The target is a PepSY domain-containing protein from the Rhizobium/Agrobacterium group, and the sequence used here may be a single domain of it. Its binding site is a surface of β-strands and neighbouring loops, rich in charged side chains.

Target sequence: MFKTALAGALTLAALSSLALSSPALADDDNAACTKEPKAKWMTTEAISAKAVAAGYKDVKKVKVEGTCYEVYAKTAKNERAEVVMNPMTGDVVKVETSE

The starting design is a 94-residue minibinder: YYYYYFFYYNYHYYNKYYHYVMQSPALSKRQKFILRRFRRKVRRAQAEAAAASGGGGSEADWLPWLLDALDEEEMEEMREALEALRRAVRRLLA

In silico complex, binder last:
């Protein structure tokens, strides 16, 4: 009872990790933009132009997020926006704004 | 790394208080936006780490994936938002 009682405390930390991973691994982040290889994707410059055409400005960066481009830009109201775009079509899949 | 341990510890803390934090008037819309981004980035890092290890369940391994996905500006924004979360929770518990 003296020594390995602390092992029980460590298992509580592990259980917390498992609980965190179970519900948080939910389905929305599994949304894929494309199955095409990155060699076929439009360039970051091209996807930036698509974002501007959609009404976004000040494209700060373009990142690869899974099978999507994630475009960091601003809305017309100068709000920070994360624009998730299909790298094959340039379609906006999802937008998160600071407002 | 400072951000490594900071994000590891504060993700657990954030997840524990998630429901209260996201409905709390103590946090601005901008702070909630950054915290939602933080959660999304962690979930993606966890998925990528799991895929790389063939489905092995090492939760701690996702932190390098998270840090690789963030630049310094994003890390600092998330740090500030997590500090604001901690202050809001402290006021709630007082």
């Amino acid at each position: 009872m003296f020594k390995t009682a602390l092992a029980g405390a460590l298992t509580l930390a592990a259980l917390s990790s498992l609980a965190l991973s179970s519900p948080a691994l939910a389905d929305d982040d599994n949304a894929a933009c494309t199955k095409e290889p990155k060699a076929k994707w439009m360039t970051t410059e091209a996807i930036s132009a698509k974002a501007v055409a959609a009404g976004y400005k000040d494209v700060k960066k373009v990142k690869v997020e899974g099978t999507c481009y994630e475009v960091y830009a601003k809305t017309a109201k100068n709000e920070r926006a994360e624009v998730v775009m299909n790298p094959m079509t340039g379609d906006v899949v999802k937008v998160e704004t600071s407002e | 790394y400072y951000y490594y341990y900071f994000f590891y510890y504060n993700y657990h803390y954030y997840n524990k208080y998630y429901h209260y934090v996201m409905q709390s008037p103590a946090l601005s819309k901008r702070q909630k936006f950054i915290l939602r981004r933080f959660r999304r980035k962690v979930r993606r890092a966890q998925a990528e780490a799991a895929a790389a290890s063939g489905g092995g369940g090492s939760e701690a391994d996702w932190l390098p994936w998270l840090l690789d996905a963030l630049d310094e500006e994003e890390m600092e924004e998330m740090r500030e938002a997590l500090e604001a979360l901690r202050r809001a929770v402290r006021r709630l518990l007082a």

Every structure below is a computed model, and every rise, fall or lack of change in affinity is likewise an estimate, not a measurement.

The binder's second helix directs Arg37, Arg40, Lys41 and Arg44 at an acidic patch formed by target Glu65, Glu70 and Glu82. On the same helix, Phe33 rests against target Glu82, Glu96, Thr97 and Ser98. Further along the binder, Asp71, Glu73, Glu74 and Glu77 meet a basic patch formed by target Lys60, Lys61, Lys63 and Arg80. Each step mutates the baseline, the best binder so far, and its mutations are carried forward only if predicted affinity rises.

Step 1 introduces R44K+E73N, and predicted affinity falls. In the baseline, binder Arg44 forms a salt bridge with target Glu65, while binder Glu73 pairs with target Lys60 and Arg80. Lysine keeps the first charge with a shorter reach, and asparagine removes the second. The variant cannot be placed reliably on the target, so its contacts are unknown.

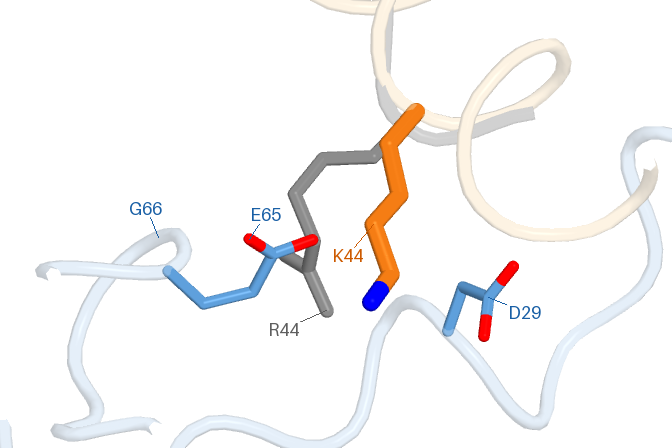
R44K is shown near target Asp29, Glu65 and Gly66, with the old side chain gray, the new one orange and the target's residues blue. Here and below, any dashes link polar atoms that lie close in one sampled model; the text follows the consensus of the predictions, so the two can differ.

In step 2, K29R+R40L+E77N has a negative predicted effect. Binder Lys29 only grazes the target beforehand, but Arg40 bridges to target Glu65, Glu70 and Glu82, and binder Glu77 to target Arg80. No dependable model of the new complex emerges. Removing a complementary charge from each patch is a plausible cause, though the mutations cannot be separated.

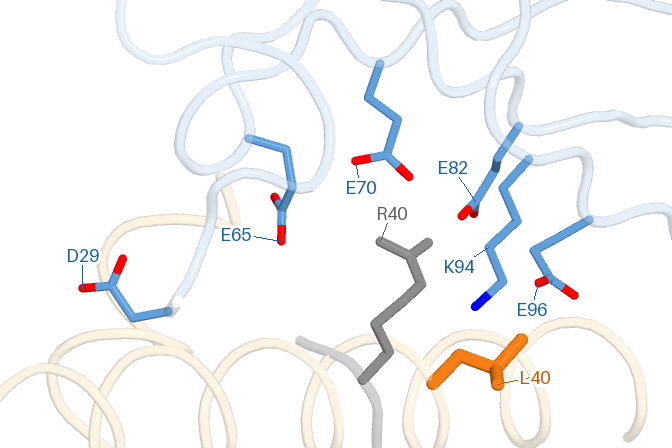
R40L is shown with target residues including Glu65, Glu70 and Glu82.

With R37Y+E59L in step 3, predicted affinity falls. Binder Arg37 lies against target Glu82 and pairs with its charge, whereas binder Glu59 sits in a loop with no lasting target contact. The variant's binding mode is uncertain. Tyrosine cannot form the salt bridge, which makes position 37 the likelier source of the loss.

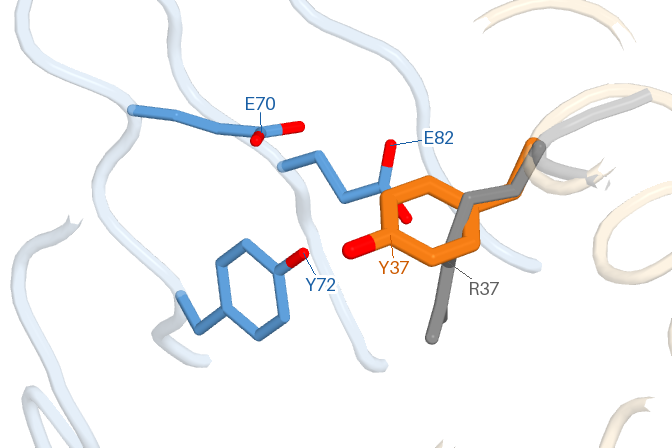
R37Y is shown beside target Glu70, Tyr72 and Glu82.

Step 4 tests R39S, and predicted affinity is essentially unchanged. Although binder Arg39 belongs to the second helix, it has no consistent partner, and serine merely brushes target Asp27. Binder Arg44 also stops packing against target Glu65. The charge at position 39 appears dispensable, but without a gain the baseline stays.

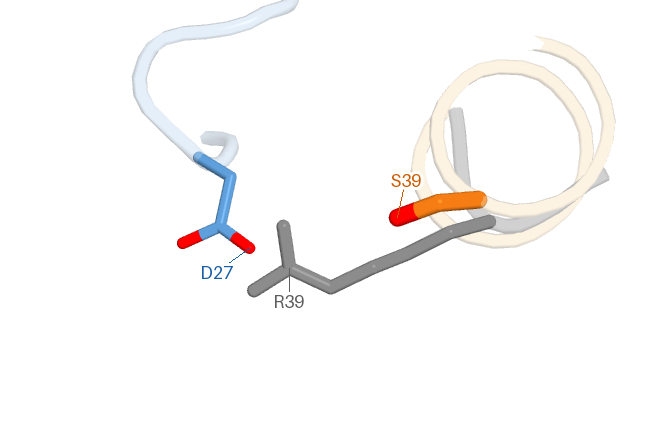
R39S is shown near target Asp27.

For F33W+R37T, in step 5, the predicted effect is negative. Both original residues touch target Glu82, and the phenylalanine also covers target Glu96 through Ser98. Tryptophan needs more room, while threonine has neither the reach nor the charge of arginine. Either could disturb this region, but the modelled complex is too uncertain to say which.

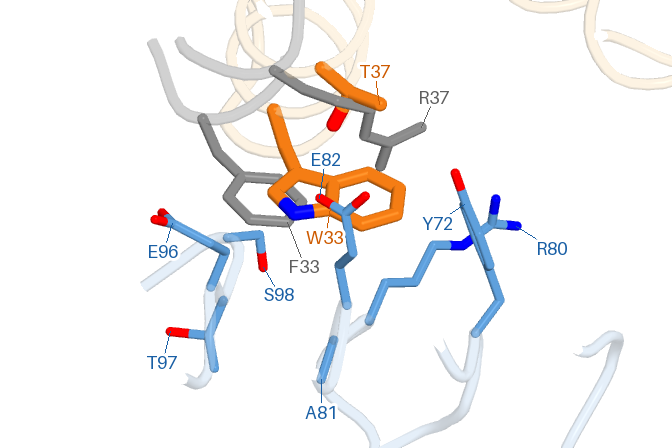
F33W+R37T is shown with target residues including Tyr72, Arg80, Glu82 and Thr97.

Step 6 makes the single mutation R30D, and predicted affinity rises. Binder Arg30, on the second helix, holds a positive charge close to that of target Arg80. Aspartate touches target Arg80 and Ser98 only lightly, so the benefit probably comes from relieving repulsion. Nearby packing also grows, as binder Phe33 reaches target Ala81 and binder Arg37 reaches target Tyr72. R30D joins the baseline.

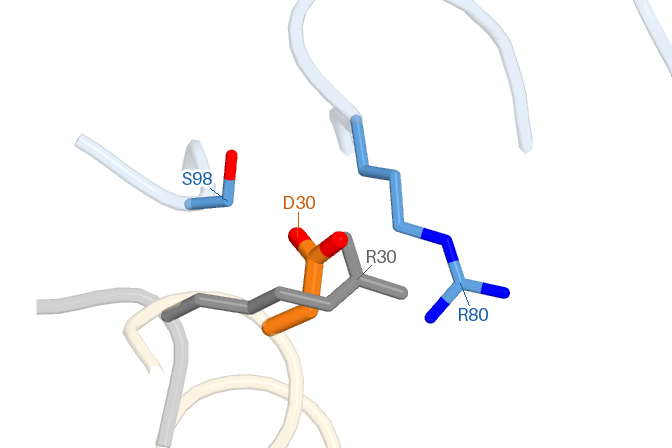
R30D is shown beside target Arg80 and Ser98.

Step 7 reverses a charge with K41E, and predicted affinity falls. Binder Lys41 pairs with target Glu65 and Glu70. Glutamate pairs with target Lys63 instead, and the binder shifts, bringing its Arg37 near that same lysine and breaking the bridge from its Glu73 to target Lys61. The new pairings apparently fail to make up for the disruption.

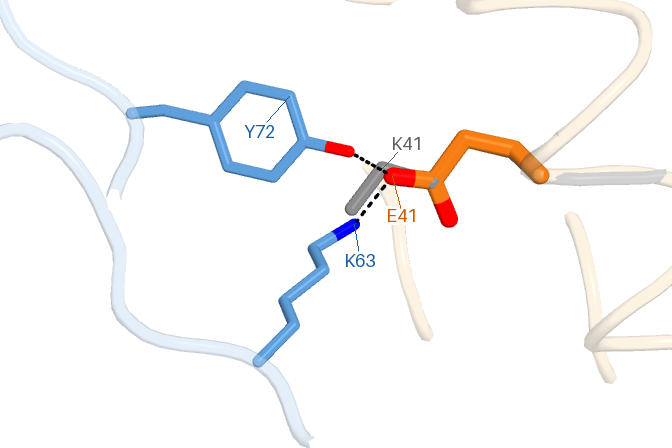
K41E is shown with target Lys63 and Tyr72.

In step 8, A47F has a neutral predicted effect. Binder Ala47, further along the second helix, makes no stable target contact, and the larger ring only skims target Asn30. It probably buries too little surface to matter, and the mutation is not retained.

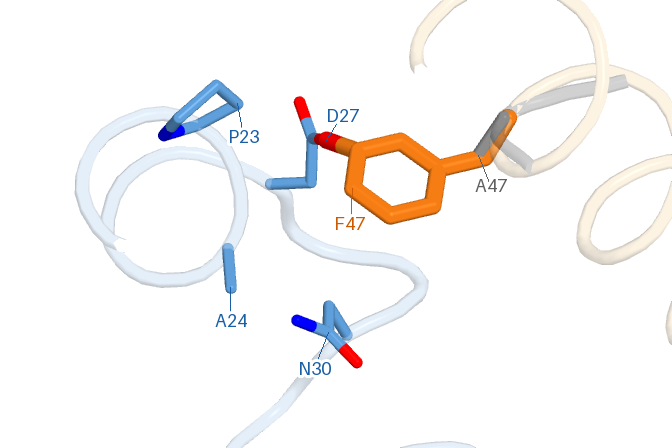
A47F is shown near target Pro23, Ala24, Asp27 and Asn30.

Step 9 combines F33L+R37K+R44L, and predicted affinity falls. Binder Leu33 keeps most of the ring's contacts but misses target Ala81. Binder Lys37 hydrogen-bonds to target Tyr72 and still touches Glu82, without the salt bridge. Binder Leu44 lies against target Glu65 and Gly66, giving up the bridge to Glu65 and a hydrogen bond to Asn30. Binder Glu74 also loses its packing on target Tyr72. The cost may be shared among these changes.

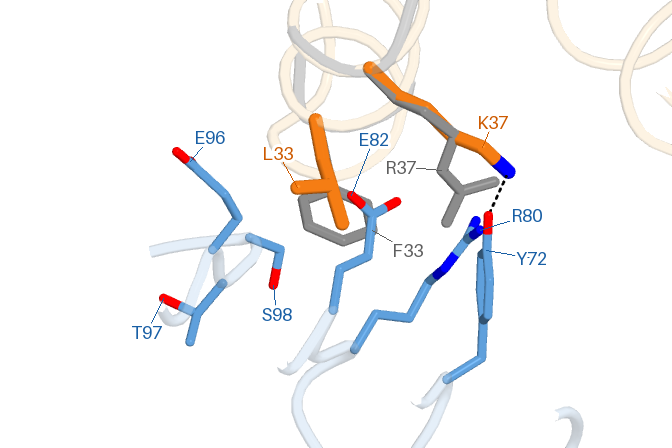
F33L+R37K is shown with target residues including Tyr72, Arg80, Glu82 and Ser98.

The pair R43K+E74L, in step 10, has a negative predicted effect. Binder Arg43 bridges to target Asp28 in this baseline, but lysine hardly reaches that loop. On the binder's fourth helix, Glu74 forms a salt bridge with target Lys63 and a hydrogen bond with target Tyr72; leucine touches both but can form neither bond. The backbone hydrogen bond from binder Ala69 to target Lys63 also disappears. Nonpolar contact seems a poor replacement here, although either mutation may contribute.

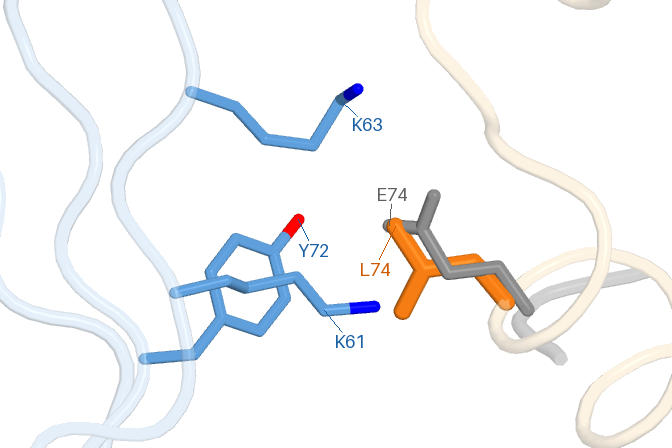
E74L is shown beside target Lys61, Lys63 and Tyr72.

Step 11 introduces Y1N+A47F, and predicted affinity rises sharply. Neither tyrosine nor asparagine at the binder's N-terminus holds a target contact, and binder Phe47 adds only a glancing touch on target Leu25. The contacts do not explain the gain. Since A47F alone is neutral on the same baseline, the comparison points to Y1N, by itself or together with the phenylalanine. Both mutations enter the baseline.

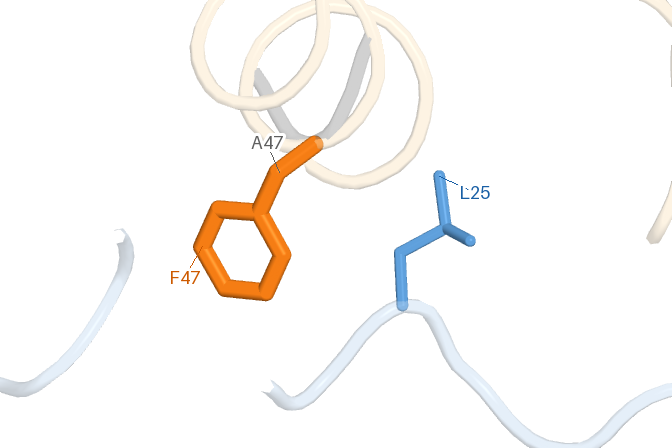
A47F is shown near target Leu25.

With the conservative mutation R40K in step 12, predicted affinity falls. Binder Arg40 now lies against target Asp29 and Glu96 while bridging to Glu82. Lysine pairs with target Glu70 and Glu82 but loses that packing, and the binder moves, separating its Glu74 from target Tyr72. Positive charge alone seems insufficient: the longer side chain and broad guanidinium group of arginine may help set the binder's orientation.

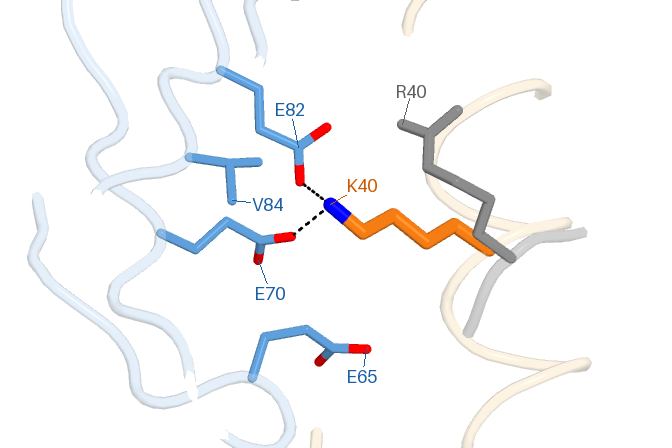
R40K is shown with target Glu65, Glu70, Glu82 and Val84.

In step 13, F33N+R37N+E77S has a strongly negative predicted effect. In the baseline, binder Phe33 spans target Arg80 to Glu82 and Glu96 to Ser98, binder Arg37 engages target Tyr72 and Glu82, and binder Glu77 pairs with target Arg80. The variant has no trustworthy placement. Short, neutral side chains presumably supply neither the packing nor the charge pairing.

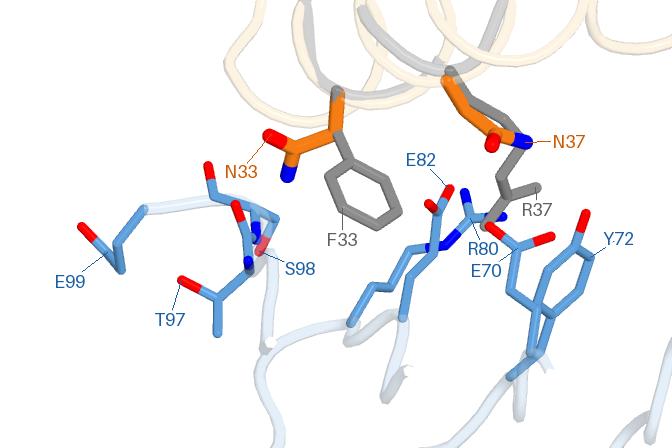
F33N+R37N is shown with target residues including Tyr72, Arg80, Glu82 and Thr97.

Step 14 applies R37V+K41S+A69D, and predicted affinity falls steeply. Binder Val37 still touches target Tyr72 but loses Glu82, and binder Ser41 gives up the bridges to target Glu65 and Glu70. On the binder's third helix, Asp69 keeps the backbone hydrogen bond to target Lys63 and adds a salt bridge to it. The binder nevertheless settles differently, suggesting that the losses at the acidic patch outweigh this addition.

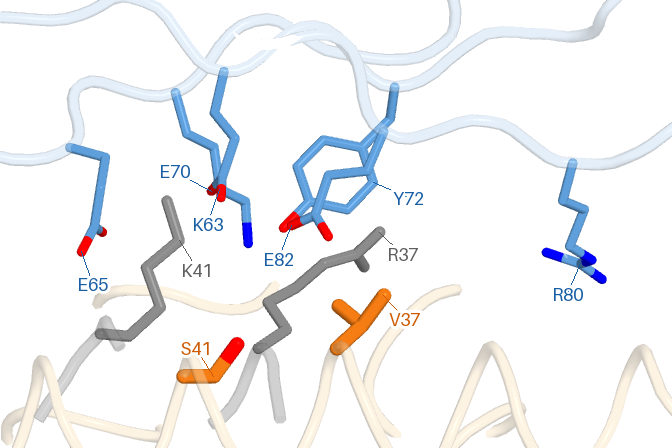
R37V+K41S is shown with target residues including Glu65, Glu70, Tyr72 and Glu82.

For R44L+A94Q, in step 15, predicted affinity stays about level. Binder Leu44 rests on target Glu65, losing arginine's salt bridge there and its hydrogen bond to target Asn30. The binder's C-terminal residue 94 has no regular partner in either form. Meanwhile, binder Arg40 gains bridges to target Glu65 and Glu70, which may compensate. This tolerance suggests that R44L is not the main cause of the fall in step 9, although the baselines differ. Neither mutation is kept.

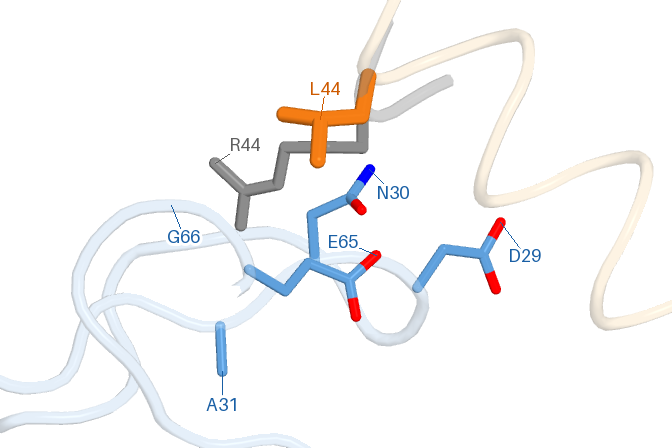
R44L is shown with target residues including Asn30, Glu65 and Gly66.

Step 16 tests R40S+A69L+E73Q, and the predicted effect is strongly negative. Binder Ser40 loses the bridge to target Glu82 and scarcely reaches target Asp29, while binder Gln73 loses the bridge to target Lys61. Binder Leu69 preserves the hydrogen bond to target Lys63, as a backbone interaction allows. The binder shifts, and its Glu74 leaves target Tyr72. As in step 2, removing charge opposite both patches is a likely explanation.

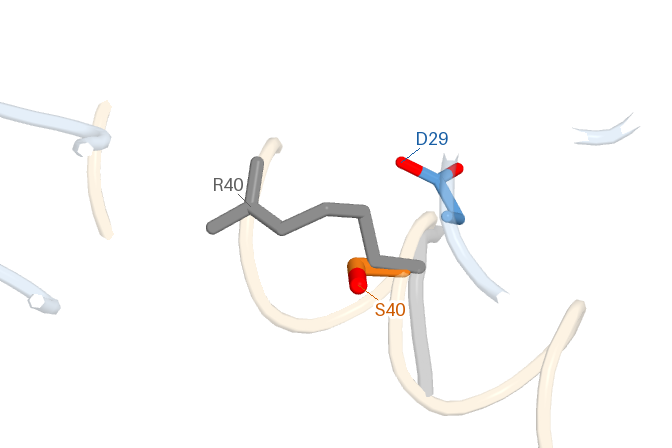
R40S is shown near target Asp29.

With P25G+I34V+G57A in step 17, predicted affinity rises. Binder positions 25 and 57 lie in loops with no persistent target contact, and its residue 34 only brushes target Arg80 as either isoleucine or valine. However, binder Asp30 now forms a salt bridge with that arginine. A smaller neighbour or altered loop flexibility may let the pair close up, but no mutation is isolated. All three pass into the baseline.

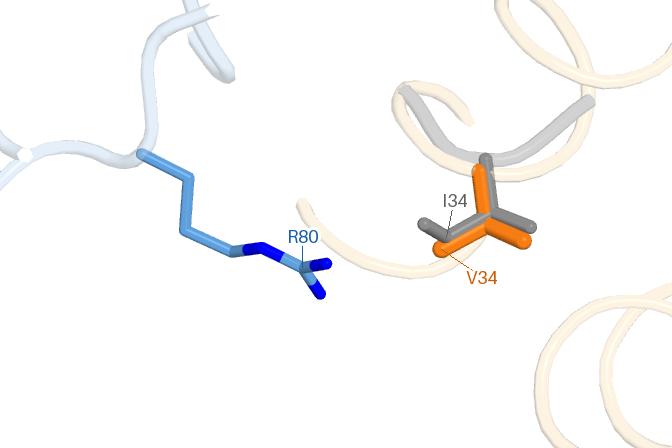
I34V is shown beside target Arg80.

In step 18, R37E has a negative predicted effect. Binder Arg37 packs against target Tyr72 and bridges to Glu82, despite lying near the like charge of target Arg80. Glutamate hydrogen-bonds to target Tyr72, while binder Glu74 loses its own bond to that residue. The mutation also places an acid beside target Glu82, and this exchange of attraction for repulsion probably drives the loss.

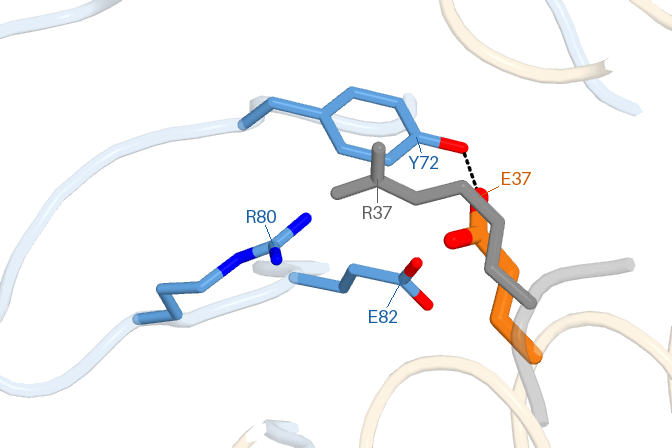
R37E is shown with target Tyr72, Arg80 and Glu82.

Step 19 introduces R36P, and predicted affinity falls. Binder Arg36 donates a hydrogen bond to the backbone of target Thr97, whereas proline makes no sustained contact. Lacking an amide hydrogen, proline may also distort the second helix. The binder moves, its Lys29 trades target Glu99 for Glu79, and its Arg37 no longer packs against target Glu82. Both the lost bond and helix strain could contribute.

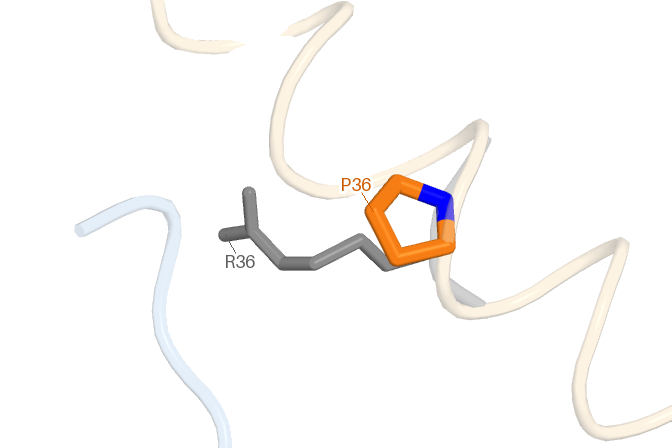
R36P is shown with no target residue close enough to be drawn.

The best design is the baseline established in step 17. It carries Y1N+P25G+R30D+I34V+A47F+G57A, and its predicted affinity is far above that of the start, with a confidently modelled interface.

Final sequence: NYYYYFFYYNYHYYNKYYHYVMQSGALSKDQKFVLRRFRRKVRRAQFEAAAASGGGASEADWLPWLLDALDEEEMEEMREALEALRRAVRRLLA

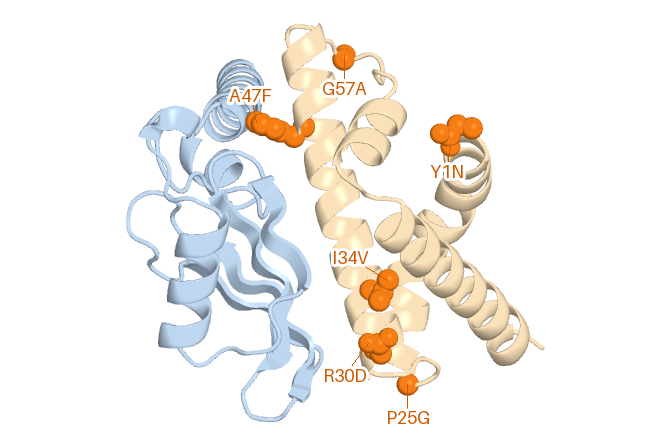
The final complex is shown with the target pale blue, the binder pale orange and the side chains that differ from the start as orange spheres.

The predictions favor a binder that matches both charged patches of this target. Opposite target Glu65, Glu70 and Glu82, they favor long basic side chains: arginine at binder positions 37 and 40 and lysine at 41, each supported by a single mutation. Opposite target Lys61, Lys63 and Arg80, they favor acids at binder positions 30, 73, 74 and 77, with Glu74 also bonding to target Tyr72. Of these, only position 30 is tested alone, and binder Asp71, which also pairs with target Lys61, is never varied. Binder Phe33 supplies broad packing around target Glu82 and Thr97, though its replacements all come with other mutations.

The models are more tolerant at binder positions 39, 44 and 47, and residues outside the interface can matter in ways the contacts do not reveal. The changes to avoid, by these predictions, are a positive charge at binder position 30, an acid at 37 or 41, a shorter side chain at 40, proline at 36 within the binding helix, and the loss of salt bridges to both patches at once.